The target is the effector-associated constant component EACC1 from Amycolatopsis, or possibly one domain of it. The binding site brings together the edge of a strand, a loop and one face of a helix.

Target sequence: MSDSEPTLELRVHRGGNAVLTERLTRELYAELNEFEDVVMRYAPPAPPGENSKSAVADAVTLWAFLSTAATVTGTVLVQAIKTWAEAKRCTVRLTIGDAEIELPQGLDDAQERVIVKLLEERRS

The binder is a 125-residue nanobody, starting from this sequence: QVQLQESGGGLVQPGGSLRLSCAASGLTDSSYILGWFRQAPGKEREFVAMIRTSSGTTDYADSVKGRFTISRDNGKNTVYLQMDSLKPEDTAVYYCAASRILTDGYYDEEIYGSWGQGTQVTVSS

Predicted structure:
Amino acid sequence: MSDSEPTLELRVHRGGNAVLTERLTRELYAELNEFEDVVMRYAPPAPPGENSKSAVADAVTLWAFLSTAATVTGTVLVQAIKTWAEAKRCTVRLTIGDAEIELPQGLDDAQERVIVKLLEERRS
Amino acid sequence: QVQLQESGGGLVQPGGSLRLSCAASGLTDSSYILGWFRQAPGKEREFVAMIRTSSGTTDYADSVKGRFTISRDNGKNTVYLQMDSLKPEDTAVYYCAASRILTDGYYDEEIYGSWGQGTQVTVSS
Repeated sequence: MSDSEPTLELRVHRGGNAVLTERLTRELYAELNEFEDVVMRYAPPAPPGENSKSAVADAVTLWAFLSTAATVTGTVLVQAIKTWAEAKRCTVRLTIGDAEIELPQGLDDAQERVIVKLLEERRS
Repeated sequence: QVQLQESGGGLVQPGGSLRLSCAASGLTDSSYILGWFRQAPGKEREFVAMIRTSSGTTDYADSVKGRFTISRDNGKNTVYLQMDSLKPEDTAVYYCAASRILTDGYYDEEIYGSWGQGTQVTVSS
């Protein structure tokens, strides 16, 4: 509850279709919330105009919180997101601290291990 | 899988120039940070230079700024490090690295998932 910063942020992108993107976002929320030790939230809306350089701010941002006692590993979580995004033919932009990457396109095993490491380091 | 191969290292006198090449294979159309790091004997590996493939934005360690230039060959996925006004303290093994993680923390070697084997640069009279 006192955790003001999520372990990771997620944003779904499916080119040009706001209704489909919103539906997919709710589906991803539900998918990840099935993990016993993952708490999902919708991020508060960003103020309009404050971050105009990232201009495309229509998509809802999801927040995921992983407890330090969680049995789910960063590897399992990243693979679940990657597999889900492949199945839905969309991309999911992950933000872990100041680091950002889009799944699933172009992600090899070496880079995935780095992402998992960053995620595990952020888990308190 | 991204694979990186450095070449162009060698022995050069102080004040000389050398150009390192890094051949990258397995790059996708995604954005990458491509970087050069170096490790001198008995020292930790340190950041030298980076280039973002999408924007062409570059940055350099303070110790090499104005002397080294990073660039890319758009058609061949090759990254270069032009090293001018070389000094004995530039002696090191130079490594090429690649990351798909977009971050301002590109100085941190831990964000790079792919590395080359390194090429030796020796600056000595």

Residues are numbered sequentially along each chain, without an antibody numbering scheme. The target's strand runs from Ala99 to Glu102, just after Asp98, the loop from Gln105 to Asp108, and the helix face from Asp109 to Glu121. All swaps are in the binder, in CDR3 unless noted. Every structure and binding change described here is computed, and none is measured.

The first design is A98L/S99G. In the starting nanobody, Ala98 only brushes the target's Gln111, while Ser99 hydrogen-bonds to it. Predicted affinity falls, and no reliable binding pose emerges. Glycine cannot supply the serine's hydroxyl, and leucine may crowd the base of the loop, but either swap could be responsible.

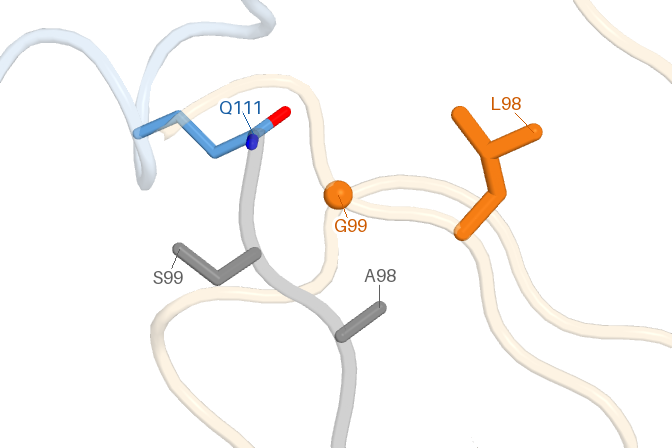
A98L/S99G beside the target's Gln111, with old side chains in gray, new ones in orange and target residues in blue. The close-ups each come from a single predicted structure, whose polar contacts are dashed; the text follows the consensus of the predictions, so the two can differ.

D104E/E110W, also made from the start, changes two acidic residues. Asp104 has slight contact with the target's Asp98, and Glu110 forms a salt bridge with the target's Lys117. The pair lowers predicted affinity and leaves the pose uncertain. Tryptophan gives up the charge pairing and may be too bulky here, while the longer Glu104 keeps a negative charge near an acidic patch.

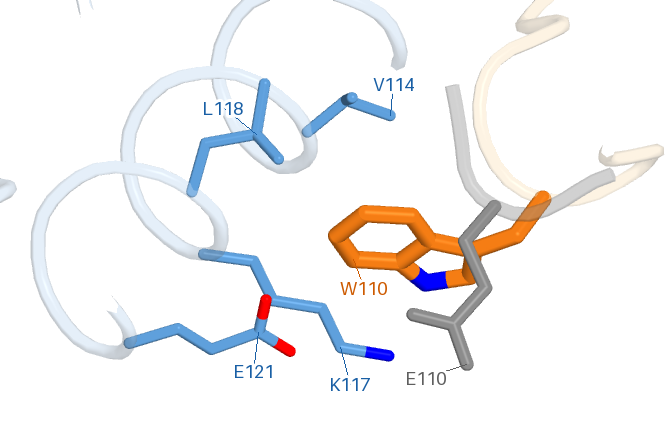
E110W near the target's Val114, Lys117, Leu118 and Glu121.

In G105R/I111F, the outgoing Gly105 grazes the target's Asp98, and Ile111 lightly touches the target's Gln111 and Val114. Predicted affinity rises, making this the best design so far, and both swaps are carried forward. Arg105 forms a salt bridge with Asp98. Phe111 packs against the target's Leu118, and its backbone hydrogen-bonds to Gln111. A complementary charge and a longer reach onto the hydrophobic helix face could each contribute.

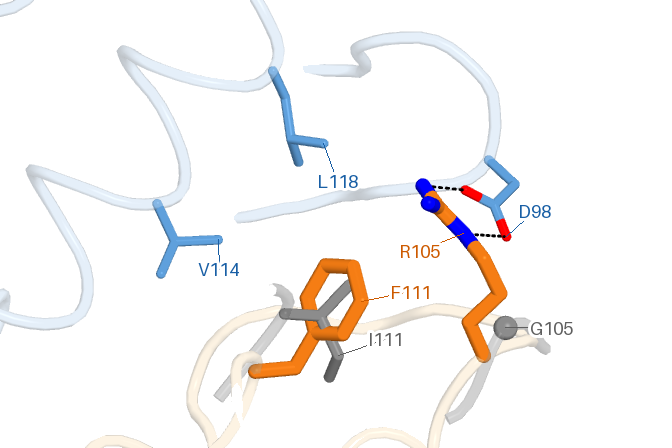
G105R/I111F with the target's Asp98, Val114 and Leu118.

I101F/T103I acts on the middle of the loop. The binder's Ile101 rests against the target's Ala99, Gln111, Val114 and Ile115, while Thr103 hydrogen-bonds to Asp98 and leans on Ala99. Here predicted affinity falls. Phe101 extends the packing to the target's Ile101 and Leu118, and the binder's Thr28 meets the target's Gly106. However, Ile103 lies against Asp98 with no hydrogen bond, and Phe111 loses its backbone bond to Gln111. These polar losses may outweigh the added packing.

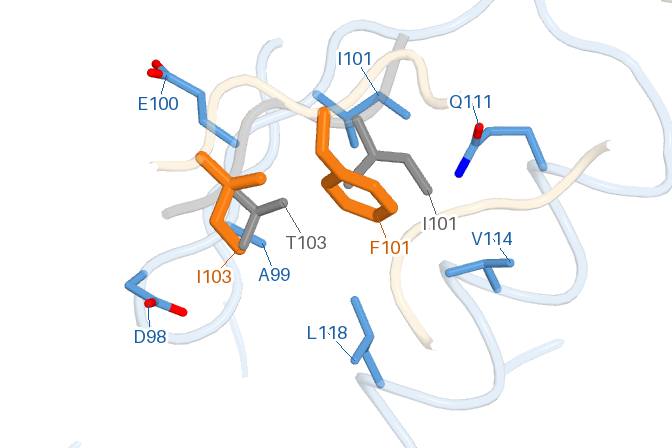
I101F/T103I among the target's Asp98, Ala99, Ile101, Val114 and Leu118.

L102T/T103I again replaces Thr103, the partner of the target's Asp98 and Ala99, along with Leu102, whose backbone bonds to that of the target's Glu100. Predicted affinity drops below that of the best design so far. Thr102 keeps the backbone bond, but Ile103 once more sets a nonpolar group against Asp98. As the swap shared with the previous design, T103I is the likelier cause.

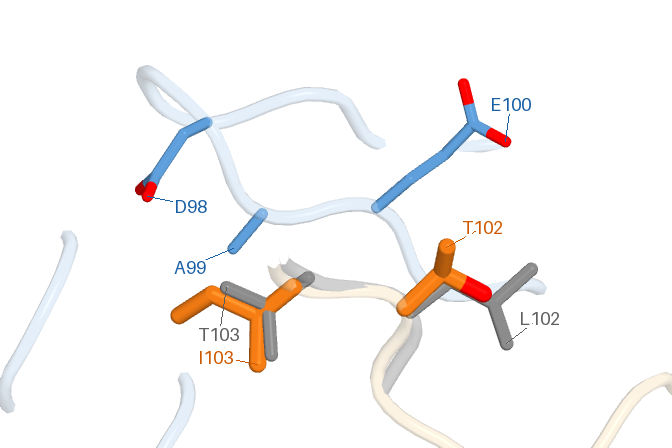
L102T/T103I alongside the target's Asp98, Ala99 and Glu100.

Y112N/S114D alters the end of CDR3, where Tyr112 just reaches the target's Gln111 and Ser114 sits at the edge of the target's Asp108. Predicted affinity falls sharply, with no dependable pose. Such light contacts explain little of the loss. Asp114 may repel Asp108, and the tyrosine ring may be needed to support the loop's shape.

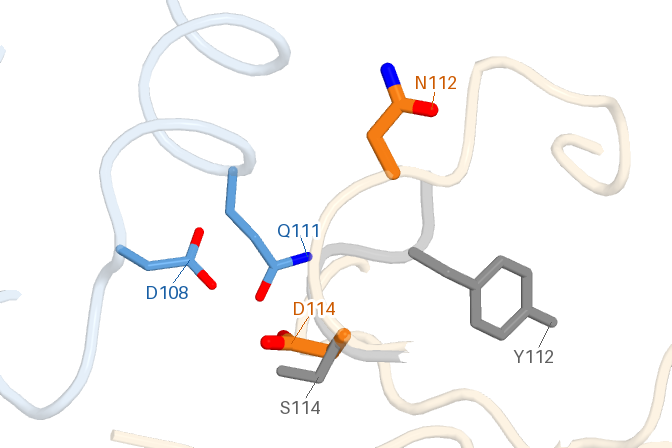
Y112N/S114D, laid onto the earlier design's pose, near the target's Asp108 and Gln111.

R100Q/I101R changes two residues with extensive contacts. Arg100 packs against the target's Ile101 and Gln111, hydrogen-bonds to the backbone of Glu102, Gln105 and Gly106, and bonds to Gln111 through its own backbone. The binder's Ile101 sits between the target's Ala99, Gln111, Val114 and Ile115. The result is a large fall in predicted affinity, and the complex cannot be placed with confidence. Arginine at position 101 would bury a charge in a mostly hydrophobic groove, a plausible cause, though the shorter Gln100 may contribute.

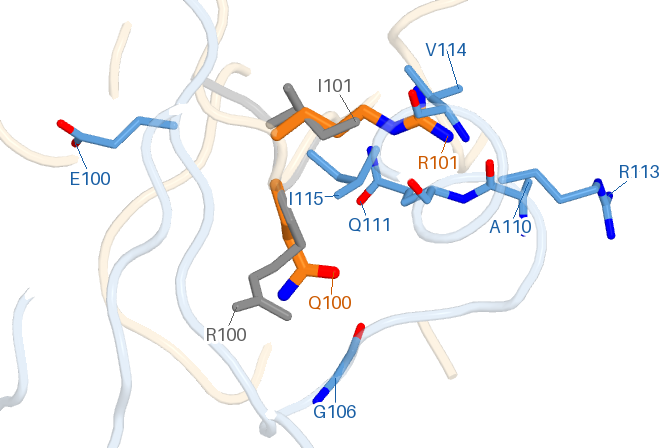
R100Q/I101R, overlaid on the earlier design's pose, with the target's Glu100, Gly106, Gln111, Val114 and Ile115.

R105L/F111I replaces Arg105, which pairs with the target's Asp98, and Phe111, which contacts the target's Leu118 and Gln111. Predicted affinity falls steeply, and the pose becomes unreliable. Leucine cannot form the salt bridge, and isoleucine did not reach Leu118 in the starting design. This supports the value of the earlier pair of swaps without separating their effects.

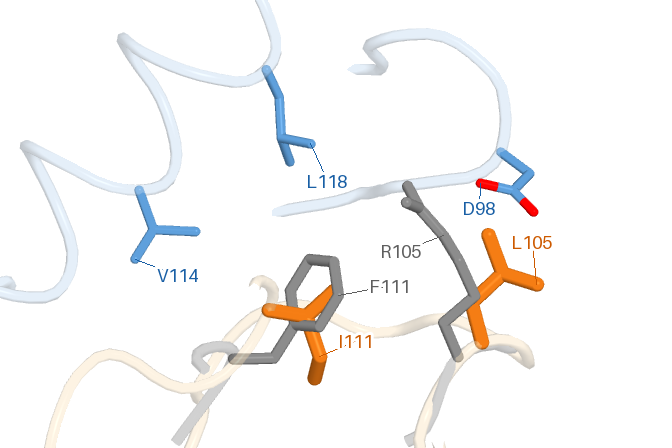
R105L/F111I near the target's Asp98, Val114 and Leu118.

L102Y/T103G returns to the strand edge, where Leu102 bonds to the backbone of the target's Glu100 and Thr103 engages Asp98 and Ala99. This design suffers a large fall in predicted affinity. Tyr102 preserves the backbone bond, but Gly103 hardly meets the target. Arg105 also loses its salt bridge, and Arg100 its bond to the backbone of the target's Glu102. The spread of these losses suggests that Thr103 helps hold the loop in position, although the tyrosine may play a part.

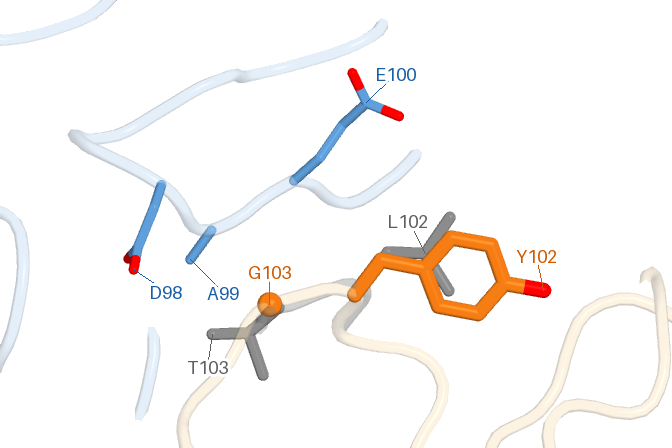
L102Y/T103G beside the target's Asp98, Ala99 and Glu100.

S30E/I101K combines a swap in CDR1, where Ser30 skims the target's Gln105, with one at the binder's Ile101, in the groove lined by the target's Ala99, Gln111, Val114 and Ile115. Predicted affinity falls far, and no convincing pose is found. Like arginine, lysine is probably costly to bury among nonpolar side chains. Glu30 also adds negative charge near an already acidic site.

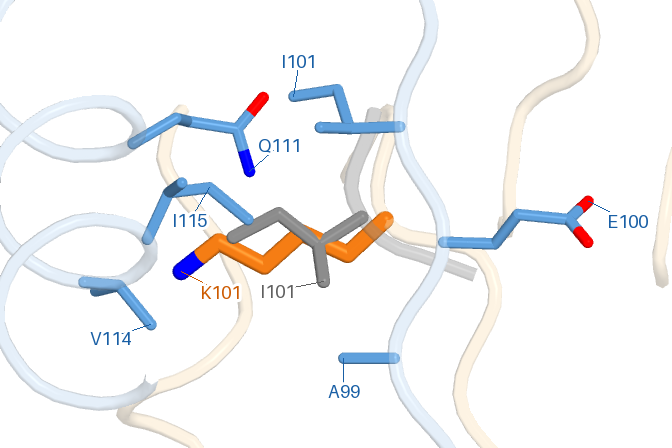
I101K, placed on the earlier design's pose, among the target's Ala99, Ile101, Gln111, Val114 and Ile115.

In L102F/D104L, the original Leu102 makes its backbone bond to the target's Glu100, and Asp104 is in marginal contact with the target's Asp98. Predicted affinity falls. Phe102 retains the bond, Leu104 finds no lasting partner, and the binder's Thr28 gains contact with the target's Gly106. The contacts do not explain the decline, though Asp104 may favor the turn of the loop.

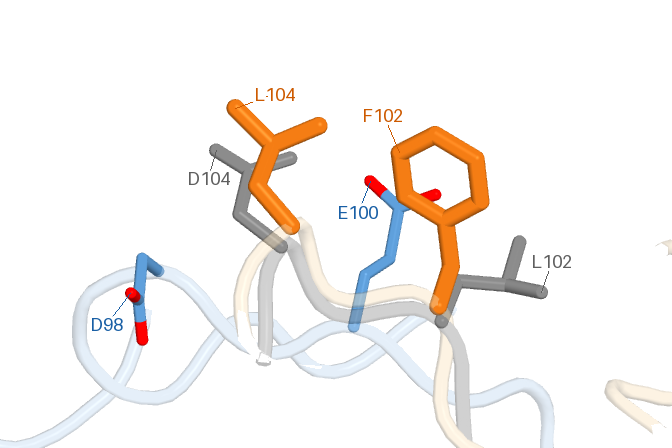
L102F/D104L next to the target's Asp98 and Glu100.

I101W/D104Y introduces two large aromatic residues. The binder's Ile101 packs against the target's Ala99, Gln111, Val114 and Ile115, whereas Asp104 scarcely reaches Asp98. A steep fall in predicted affinity follows, without a trustworthy pose. Tryptophan may exceed the room in the groove, but the loss of Asp104, also replaced in other weaker designs, is another possible cause.

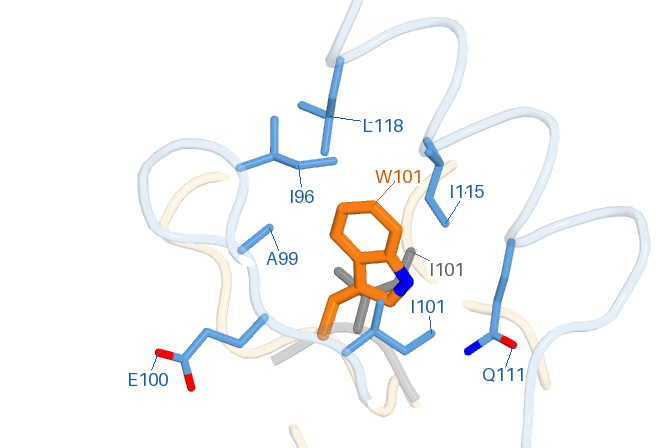
I101W among the target's Ile96, Ala99, Ile101, Gln111, Ile115 and Leu118.

R100Q/E110L removes two charges. Arg100 bonds to the target's backbone at Glu102, Gln105 and Gly106 and contacts its Ile101 and Gln111, while Glu110 pairs with the target's Lys117. Predicted affinity holds about steady, and the swaps are not kept. Gln100 retains the bonds to Gln105 and Gln111 and packs against Leu107 and Gln111. Leu110 lies against Lys117, and the binder's Ser114 gains a hydrogen bond to the target's Asp108. These contacts may offset those lost. The result also points to I101R as the main problem in R100Q/I101R.

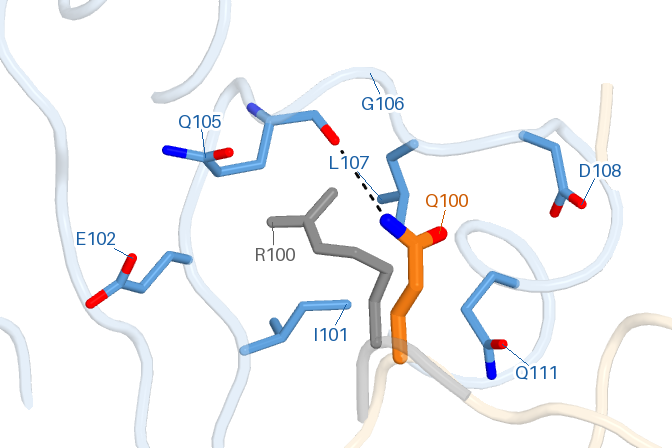
R100Q with the target's Ile101, Glu102, Gln105, Gly106, Leu107 and Gln111.

I101V/L102H changes the binder's Ile101, which spans the target's Ala99, Gln111, Val114 and Ile115, and Leu102, the backbone partner of the target's Glu100. Predicted affinity is essentially unchanged, so the best design so far stands. Val101 still touches Ala99 and Gln111 but no longer reaches Val114 or Ile115. His102 keeps the backbone bond, while Arg100 loses its bond to the target's Gly106. A smaller nonpolar residue seems tolerated in the groove, unless the histidine masks a cost.

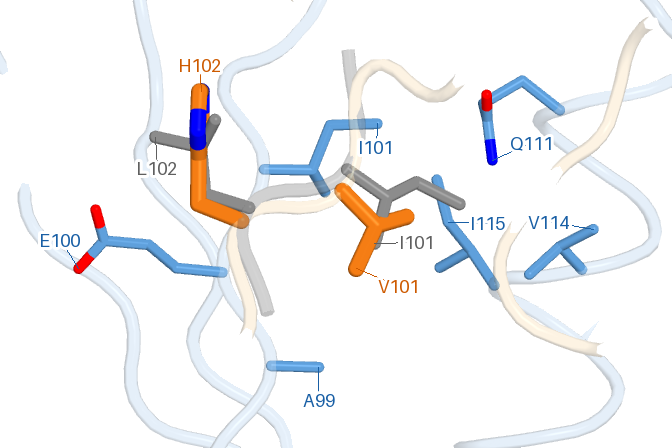
I101V/L102H near the target's Ala99, Glu100, Gln111, Val114 and Ile115.

I101F/L102T alters the same positions, with the binder's Ile101 in the groove between strand and helix and Leu102 bonded to the target's Glu100. Predicted affinity rises, and both swaps are kept. Phe101 maintains the isoleucine's contacts and adds the target's Ile101 and Leu118. Thr102 preserves the backbone bond, and Thr28 packs against the target's Gly106. The ring probably fills the groove more completely, and threonine suits a strand-like backbone, but neither swap is tested alone. Each previously appeared in a weaker design with T103I, which strengthens the case against that swap.

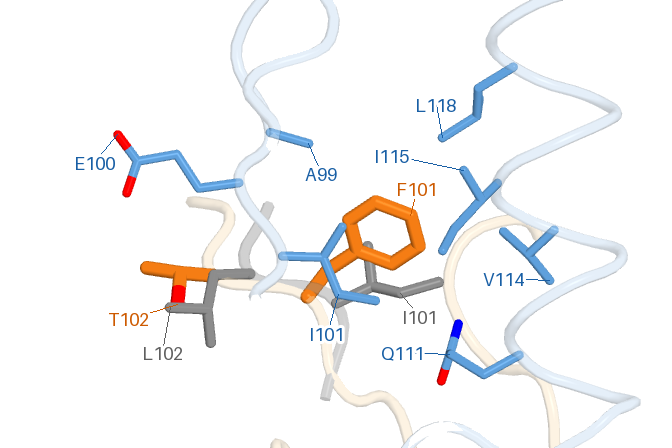
I101F/L102T with the target's Ala99, Glu100, Ile101, Val114, Ile115 and Leu118.

The best design overall carries I101F/L102T/G105R/I111F. Its predicted affinity is far above that of the start, although the modelled interface is only moderately confident.

Final sequence: QVQLQESGGGLVQPGGSLRLSCAASGLTDSSYILGWFRQAPGKEREFVAMIRTSSGTTDYADSVKGRFTISRDNGKNTVYLQMDSLKPEDTAVYYCAASRFTTDRYYDEEFYGSWGQGTQVTVSS

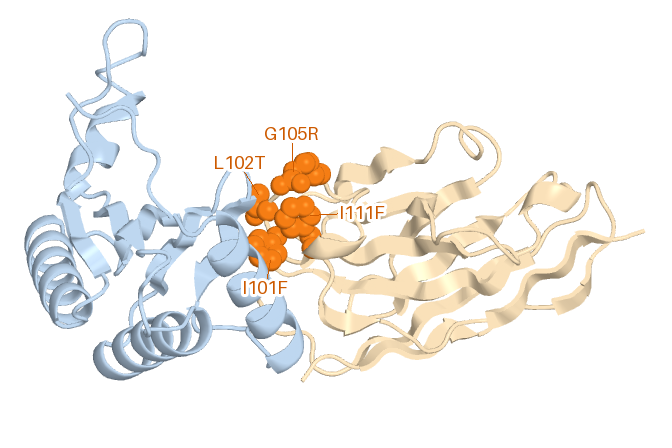
The whole final complex, with the target in pale blue, the binder in pale orange and side chains that differ from the start as orange spheres.

For this target, the predictions favor a CDR3 that pairs with the strand edge and covers the hydrophobic surface beside it. Phenylalanine suits binder position 101, between the target's Ala99, Ile101, Val114, Ile115 and Leu118, and also position 111, against Ala99 and Leu118. Arginine at binder position 105 complements the target's Asp98. Position 100 is best served by a long hydrogen-bond donor facing the target's loop backbone, with arginine retained and glutamine apparently tolerated. Position 102 bonds to the target's Glu100 through its backbone with every side chain tried, and threonine appears in the best design. The binder's Thr103 is favored over isoleucine or glycine, even though it only packs against the target's Ala99 in the final model.

The predictions argue against a positive charge at binder position 101. More tentatively, since the swaps come in pairs, they disfavor tryptophan at 101 or 110, added acidic residues at 30 or 114, and replacement of the binder's Ala98, Ser99, Asp104 or Tyr112.